# Side-chain swaps in a minibinder against a Lactobacillaceae mobile element protein

A tryptophan on a strand, surrounded by other aromatic residues and helix-borne leucines, marked the site on the target, a mobile element protein from Lactobacillaceae (possibly one domain of it). All structures and binding outcomes here were computed, not measured.

Target sequence: MNDLPEHGVRQRRNVDQRSKYNQSLGRSIEQRPMMINQRNRIGDFELDTVVGPRGHSKAVLLTLIDRKSRFLWAYRLKDRTTATVNEALTKFLTTFNGPVHSFTVDRGTEFSGLVSLESQYGIKTYYCHAYTPAERGSNERFNRNLRYFYPKGTRFEHISAQDLTTTLLQINQRPLKILDWQTPYQVMLTNLSKNSD

Starting binder sequence: MKIEDLKKLFKKWTSGIKGARDAALEILAKNIDIEKNLDTFFEILEKHGVDFDLDDMSFFAVAVLKRLVKQVEKDEGMTLEEIVEELKKL

This is the structural model for those sequences.
Amino acid sequence: MNDLPEHGVRQRRNVDQRSKYNQSLGRSIEQRPMMINQRNRIGDFELDTVVGPRGHSKAVLLTLIDRKSRFLWAYRLKDRTTATVNEALTKFLTTFNGPVHSFTVDRGTEFSGLVSLESQYGIKTYYCHAYTPAERGSNERFNRNLRYFYPKGTRFEHISAQDLTTTLLQINQRPLKILDWQTPYQVMLTNLSKNSD
Amino acid sequence: MKIEDLKKLFKKWTSGIKGARDAALEILAKNIDIEKNLDTFFEILEKHGVDFDLDDMSFFAVAVLKRLVKQVEKDEGMTLEEIVEELKKL
Repeated sequence: MNDLPEHGVRQRRNVDQRSKYNQSLGRSIEQRPMMINQRNRIGDFELDTVVGPRGHSKAVLLTLIDRKSRFLWAYRLKDRTTATVNEALTKFLTTFNGPVHSFTVDRGTEFSGLVSLESQYGIKTYYCHAYTPAERGSNERFNRNLRYFYPKGTRFEHISAQDLTTTLLQINQRPLKILDWQTPYQVMLTNLSKNSD
Repeated sequence: MKIEDLKKLFKKWTSGIKGARDAALEILAKNIDIEKNLDTFFEILEKHGVDFDLDDMSFFAVAVLKRLVKQVEKDEGMTLEEIVEELKKL
């Protein structure tokens, strides 16, 4: 009777271990309010990083996607360090003309410093479970769109700010079935115009 | 939308960015369609010495300001020229 491998494997695949890890990184995604899950307002962003060729380039794109509008923005970063990510998010928080309520992130070390931004700006941060990409499903689709313009192996230090802005506008102006064939650009811009009150 | 709310948002985006105020004012005053004239948008930023990374949402920030200007025109009965003159006082 060989119980040890099967018994141990089953217990190691237990979801509880991943929930405990996410709790140690701050708020777990289970603590995310229903309104954010329902995509009812602008200002709830999913964050991710898109890497260049491993061992040849440290530059990355930090991507932000609004859960309601599917609006996508990105920053070229020299590297994926916590400090560089926090600097970019500070710039976003001080220059974006709309509300920023929350960030939903994976448990990457680049996002480990978000607590300082939460204290300073009142932003709620929620951490996804390991190996559960559906919890940030918007990022997967839009990362594929970005990879159409920036294939794997792209060195982001070579992409001008103008080229990146042009690419992001092209992506944001694509009609989406889930938005009743509106574009993310139109939905975000309309919501910001209405929410000026 | 009230003109005072527009002034507050205009200051938020343009504060601390050298040249952003003057670049935004030129775009608004000339009523430039930046979605169709992206090269003109970049030229105006360069003209006013804006030396910030364009991936700082500057295009989108100006697009929002243009929409809000239209809302102020409607809600306050102000012309574009009058609104731009109020922003220039800041």

The 90-residue binder met the target chiefly through its fourth helix. Each step was made on, and compared with, the incumbent, the best design up to that point.

## 1. D55E/F59V

Introducing D55E/F59V lowered predicted binding. In binder helix 4, D55 had rested against target Y75, and F59 against target L169 and Y185. The variant could not be placed reliably. Valine may have been too short to replace the ring, but neither swap was tested alone.

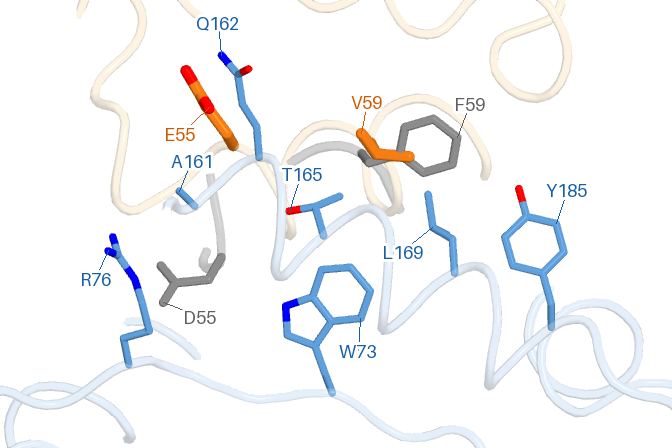
D55E/F59V laid onto the earlier pose, with old side chains gray, new ones orange and target residues, including R76, L169 and Y185, blue. The close-ups each come from a single predicted structure, whose polar contacts are dashed; the discussion ignores those that don't recur across predictions.

## 2. M57P

The M57P binder was predicted to underperform the incumbent. The methionine had lain against target W73, F92 and F96, and the variant had no dependable pose. Proline lacks a backbone amide hydrogen and may have distorted helix 4.

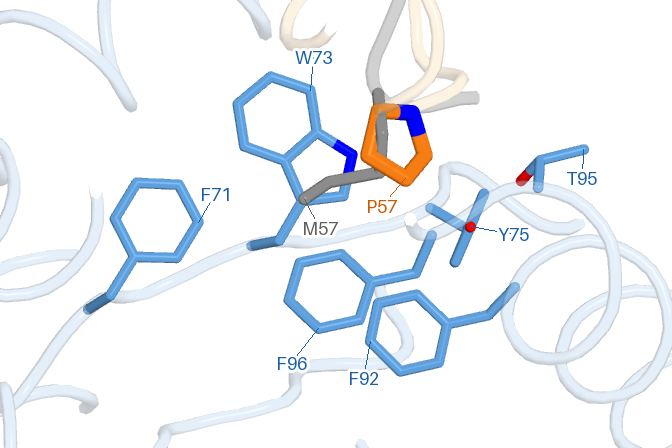
M57P beside target W73, F92 and F96.

## 3. F60I/A61S

Given F60I/A61S, binding was expected to improve, and both swaps were carried forward. In helix 4, isoleucine kept the phenylalanine's contacts with target F71, M188, L189 and L192, while exchanging F96 for Y185. Binder residue 61 only grazed target N97 either way. Elsewhere, binder I17, L54 and V64 gained contacts. The branched side chain may have seated the helix better, although its contribution was not isolated.

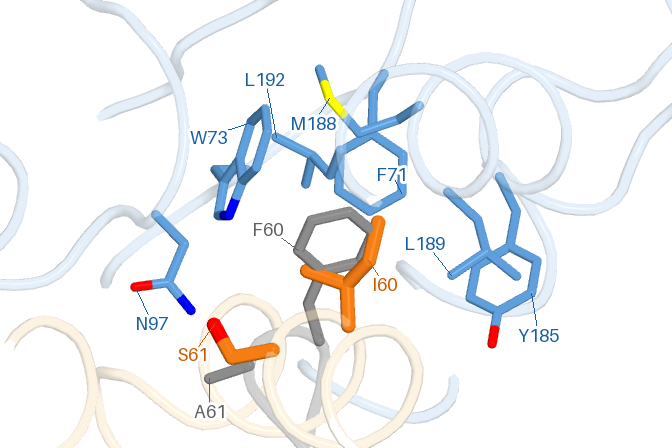
F60I/A61S with target F71, N97, Y185, M188, L189 and L192.

## 4. M1H/F52E

In the presence of M1H/F52E, modelled binding appeared greatly enhanced, and this variant became the incumbent. Binder M1 had brushed target S196, whereas histidine found no steady partner. In a binder loop, E52 preserved the phenylalanine's contact with target A161 and added a salt bridge to R76. That charge pairing was the likelier source of the gain, though the swaps came together.

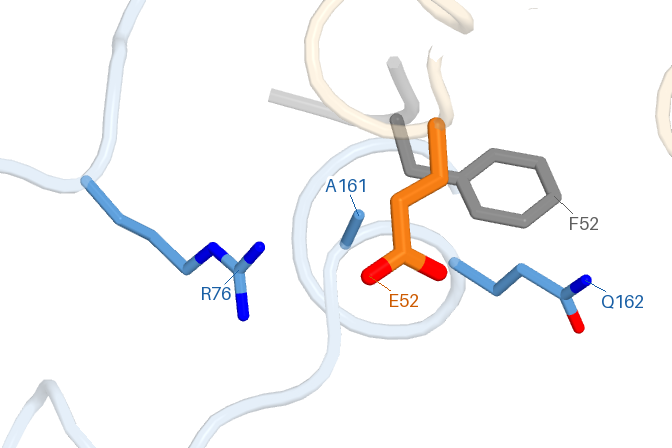
F52E near target R76, A161 and Q162.

## 5. A63Y/L68F

Introducing A63Y/L68F brought a steep decline in predicted binding. In helix 4, A63 had sat against target Y185 and L189, while L68 scarcely reached target S193. No reliable pose emerged. Tyrosine may have crowded the close approach at position 63, but L68F could also have contributed.

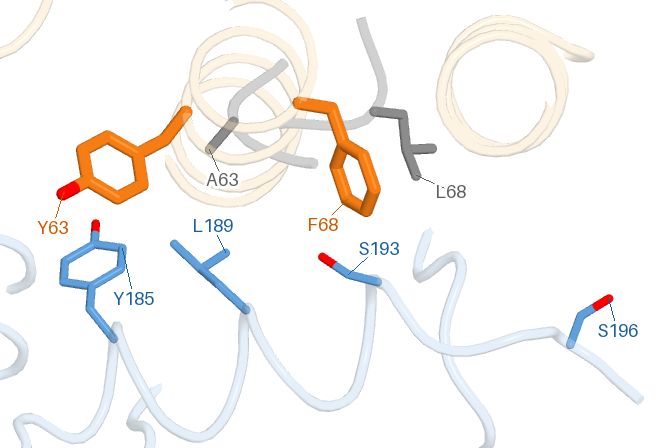
A63Y/L68F with target Y185, L189 and S193.

## 6. D5A/E52Y

The D5A/E52Y binder was computed to fall far short of the incumbent. In helix 1, alanine settled against target S196, which the aspartate had only skimmed. Binder Y52 lost the salt bridge to target R76 and made only glancing contact with A161 and T165. Binder I17 and L54 also left target T95. Losing the charge pair plausibly drove the decline.

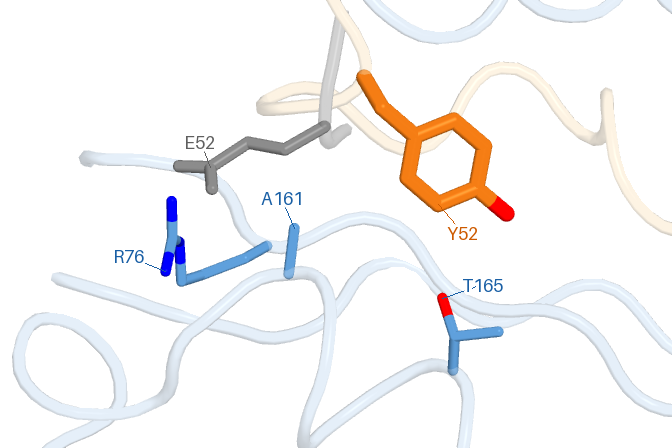
E52Y near target R76, A161 and T165.

## 7. F59L/A63I

Given F59L/A63I, much weaker binding was expected. Binder L59 still met target L169 but no longer reached Y185, while I63 kept the alanine's partners, Y185 and L189. Farther along helix 4, V64 lost target L189 and R67 lost its hydrogen bond to target T190. Either the missing ring or extra bulk at position 63 could have shifted the helix.

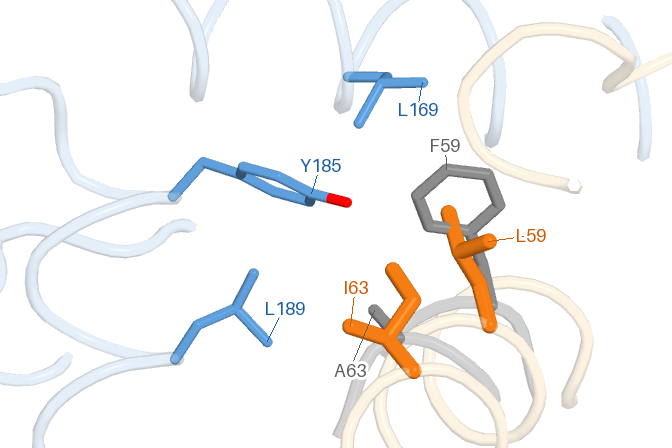
F59L/A63I beside target L169, Y185 and L189.

## 8. W13Q/L38Y

With W13Q/L38Y present, modelled binding appeared diminished. In helix 1, glutamine retained target N97 but gave up the tryptophan's contacts with F96 and L192. In helix 3, tyrosine met target T166 and L169, as leucine had. Binder A63 also lost target Y185. This step alone could not separate lost packing from added bulk.

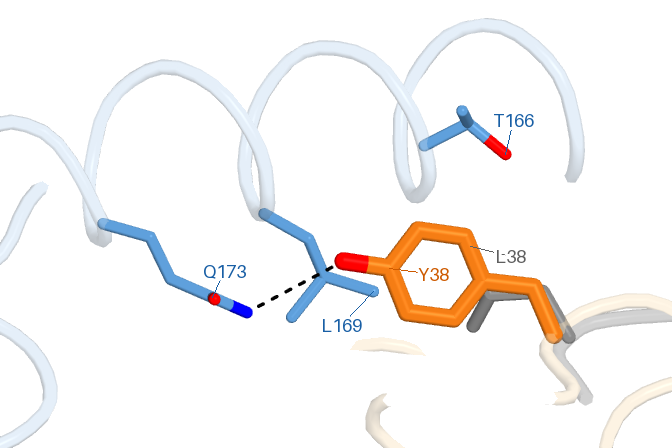
L38Y with target T166, L169 and Q173.

## 9. F42L

Introducing F42L reduced predicted binding. From helix 3, the phenylalanine had spanned target Q162 and T165, whereas leucine reached only Q162. The broad ring presumably covered these polar side chains better, and a new contact between binder I60 and target M188 did not compensate.

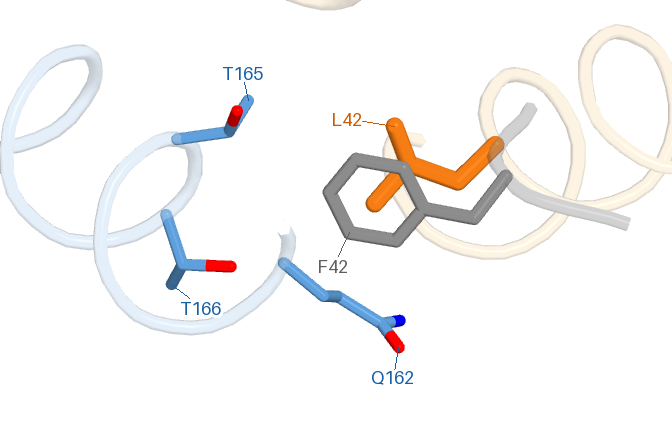
F42L near target Q162, T165 and T166.

## 10. D56L

The D56L binder was predicted to outperform the incumbent, and replaced it. In helix 4, aspartate had packed only against target W73, while leucine also engaged F71, T165, L168 and L169. A nonpolar side chain probably suited this largely hydrophobic patch, where burying a carboxylate would be costly. Binder D53 also gained a salt bridge to target K91.

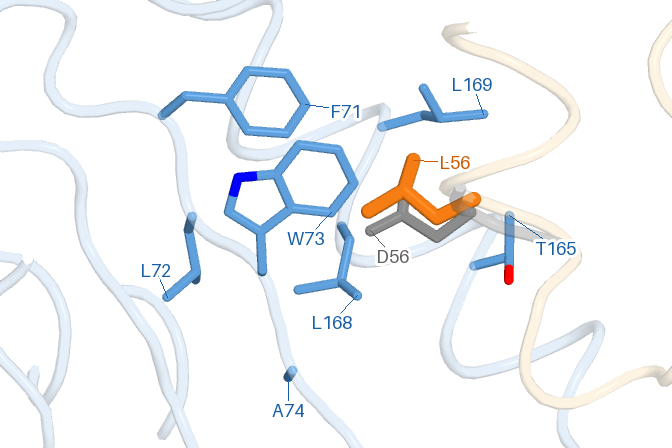
D56L among target F71, W73, T165, L168 and L169.

## 11. M57P/R67Y

Given M57P/R67Y, binding was expected to weaken. Proline retained target W73 but lost F92, T95 and F96. Binder R67 had hydrogen-bonded to target T190 and the L189 backbone, whereas tyrosine simply leaned on S193. Binder K12 and W13 lost contacts too. The result agreed with step 2, leaving the cost of R67Y uncertain.

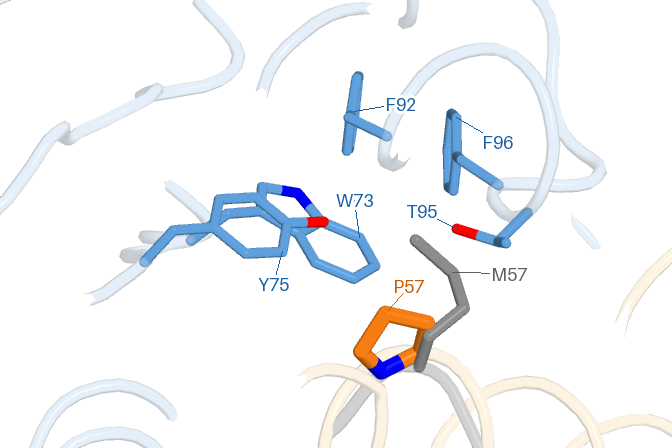
M57P with target W73, F92, T95 and F96.

## 12. D5A

In the presence of D5A, computed binding appeared essentially unaffected, and the incumbent stayed. Neither residue at this helix 1 position contacted the target steadily. Although the background had changed, this pointed to E52Y as the damaging swap in step 6.

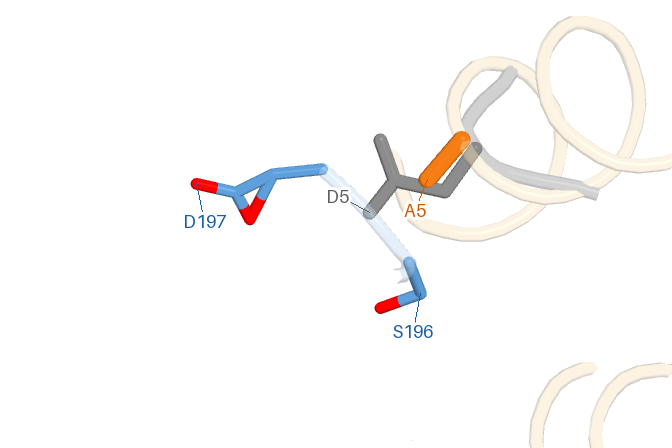
D5A with target S196 and D197.

## 13. G16N/A63V

Introducing G16N/A63V produced no clear shift in predicted binding, and neither swap was kept. Binder G16, in a loop, had grazed target T95, while asparagine hydrogen-bonded to the T94 backbone. Valine, like alanine, met target L189. Binder I60 gained L189 as V64 lost it, and R67 lost its bond to target T190, so gains and losses may have cancelled.

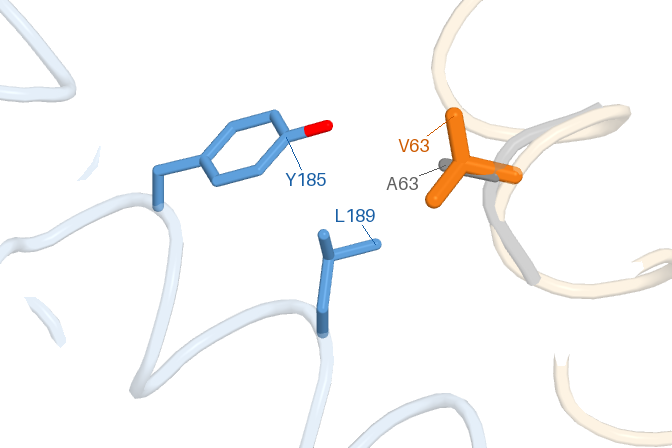
A63V beside target Y185 and L189.

## 14. F59Y/A63G

The F59Y/A63G binder was predicted to perform like the incumbent, which was retained. Tyrosine preserved the ring's contacts with target L169 and Y185 and added a hydrogen bond to Q173. Glycine only brushed target Y185 and L189, and binder E35 lost its hold on Y185. These losses may have offset the added bond.

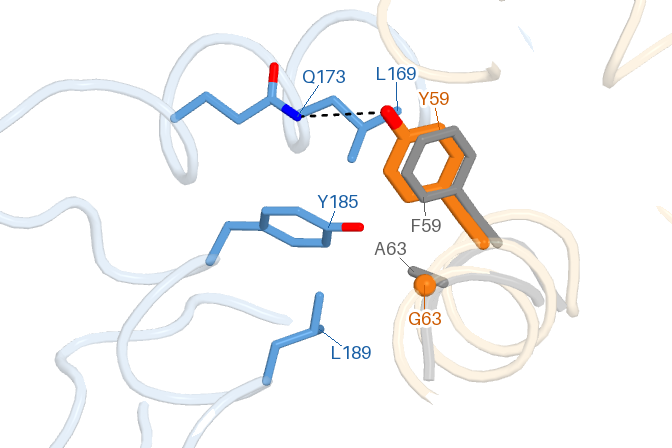
F59Y/A63G with target L169, Q173, Y185 and L189.

## 15. L56F/M57A

Given L56F/M57A, expected binding was about the same, and the incumbent stood. Phenylalanine kept the leucine's partners, and its backbone hydrogen-bonded to target T165. Alanine retained only target W73, and binder D51 and D53 lost their salt bridges to target K91. Since alanine shed the same side-chain contacts as proline, the earlier penalty may have reflected backbone geometry, unless F56 compensated here.

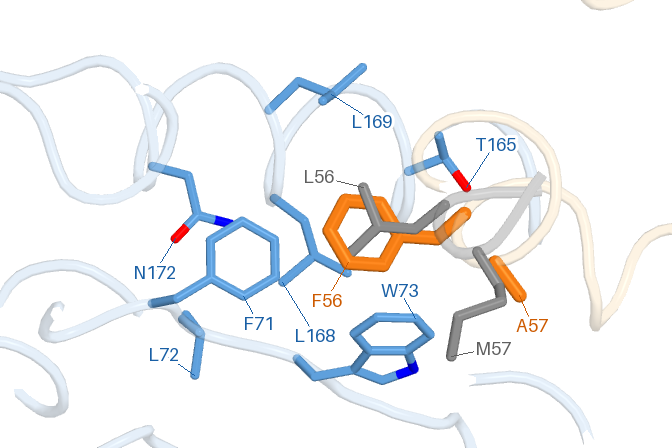
L56F/M57A among target F71, W73, T165, L168 and L169.

## 16. W13Q/L56F

With W13Q/L56F present, modelled binding appeared little changed, and the pair was not adopted. Binder Q13 again kept target N97 while losing F96 and L192, and binder F56 repeated its contacts from step 15. Either the tryptophan was dispensable, which would implicate L38Y in step 8, or F56 masked its loss.

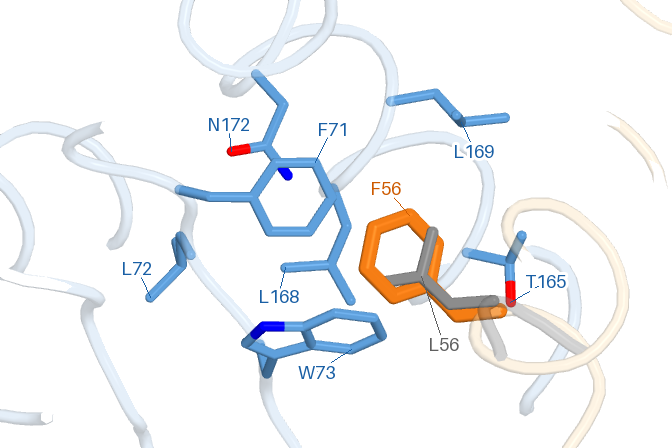
L56F with target F71, W73, T165, L168 and L169.

## The best design and what the target favored

The step 10 design ranked best overall. It carried M1H/F52E/D56L/F60I/A61S, had a confidently modelled interface and was predicted to bind far better than the start.

Final binder sequence: HKIEDLKKLFKKWTSGIKGARDAALEILAKNIDIEKNLDTFFEILEKHGVDEDLDLMSFISVAVLKRLVKQVEKDEGMTLEEIVEELKKL

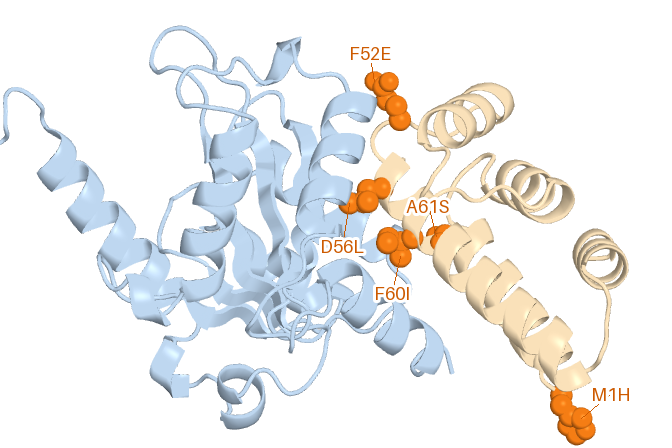
The whole final complex, with the target pale blue, the binder pale orange and side chains that differ from the start as orange spheres.

The predictions favored a hydrophobic face on binder helix 4. This meant leucine at 56 against target F71, W73, L168 and L169, an aromatic ring at 59 across target L169 and Y185, and isoleucine at 60, tested only alongside S61. In paired swaps, phenylalanine was tolerated at 56, as were glycine and valine in place of alanine at 63. Around this core, the predictions favored glutamate at binder 52 opposite target R76, and phenylalanine over leucine at binder 42 against target Q162 and T165.

They disfavored proline at binder 57, aspartate at 56 and, by inference, an aromatic residue at 52. Variants with an aliphatic residue at 59, isoleucine or tyrosine at 63, or tyrosine at 38 also ranked lower, although each carried a second swap that could have shared the cost.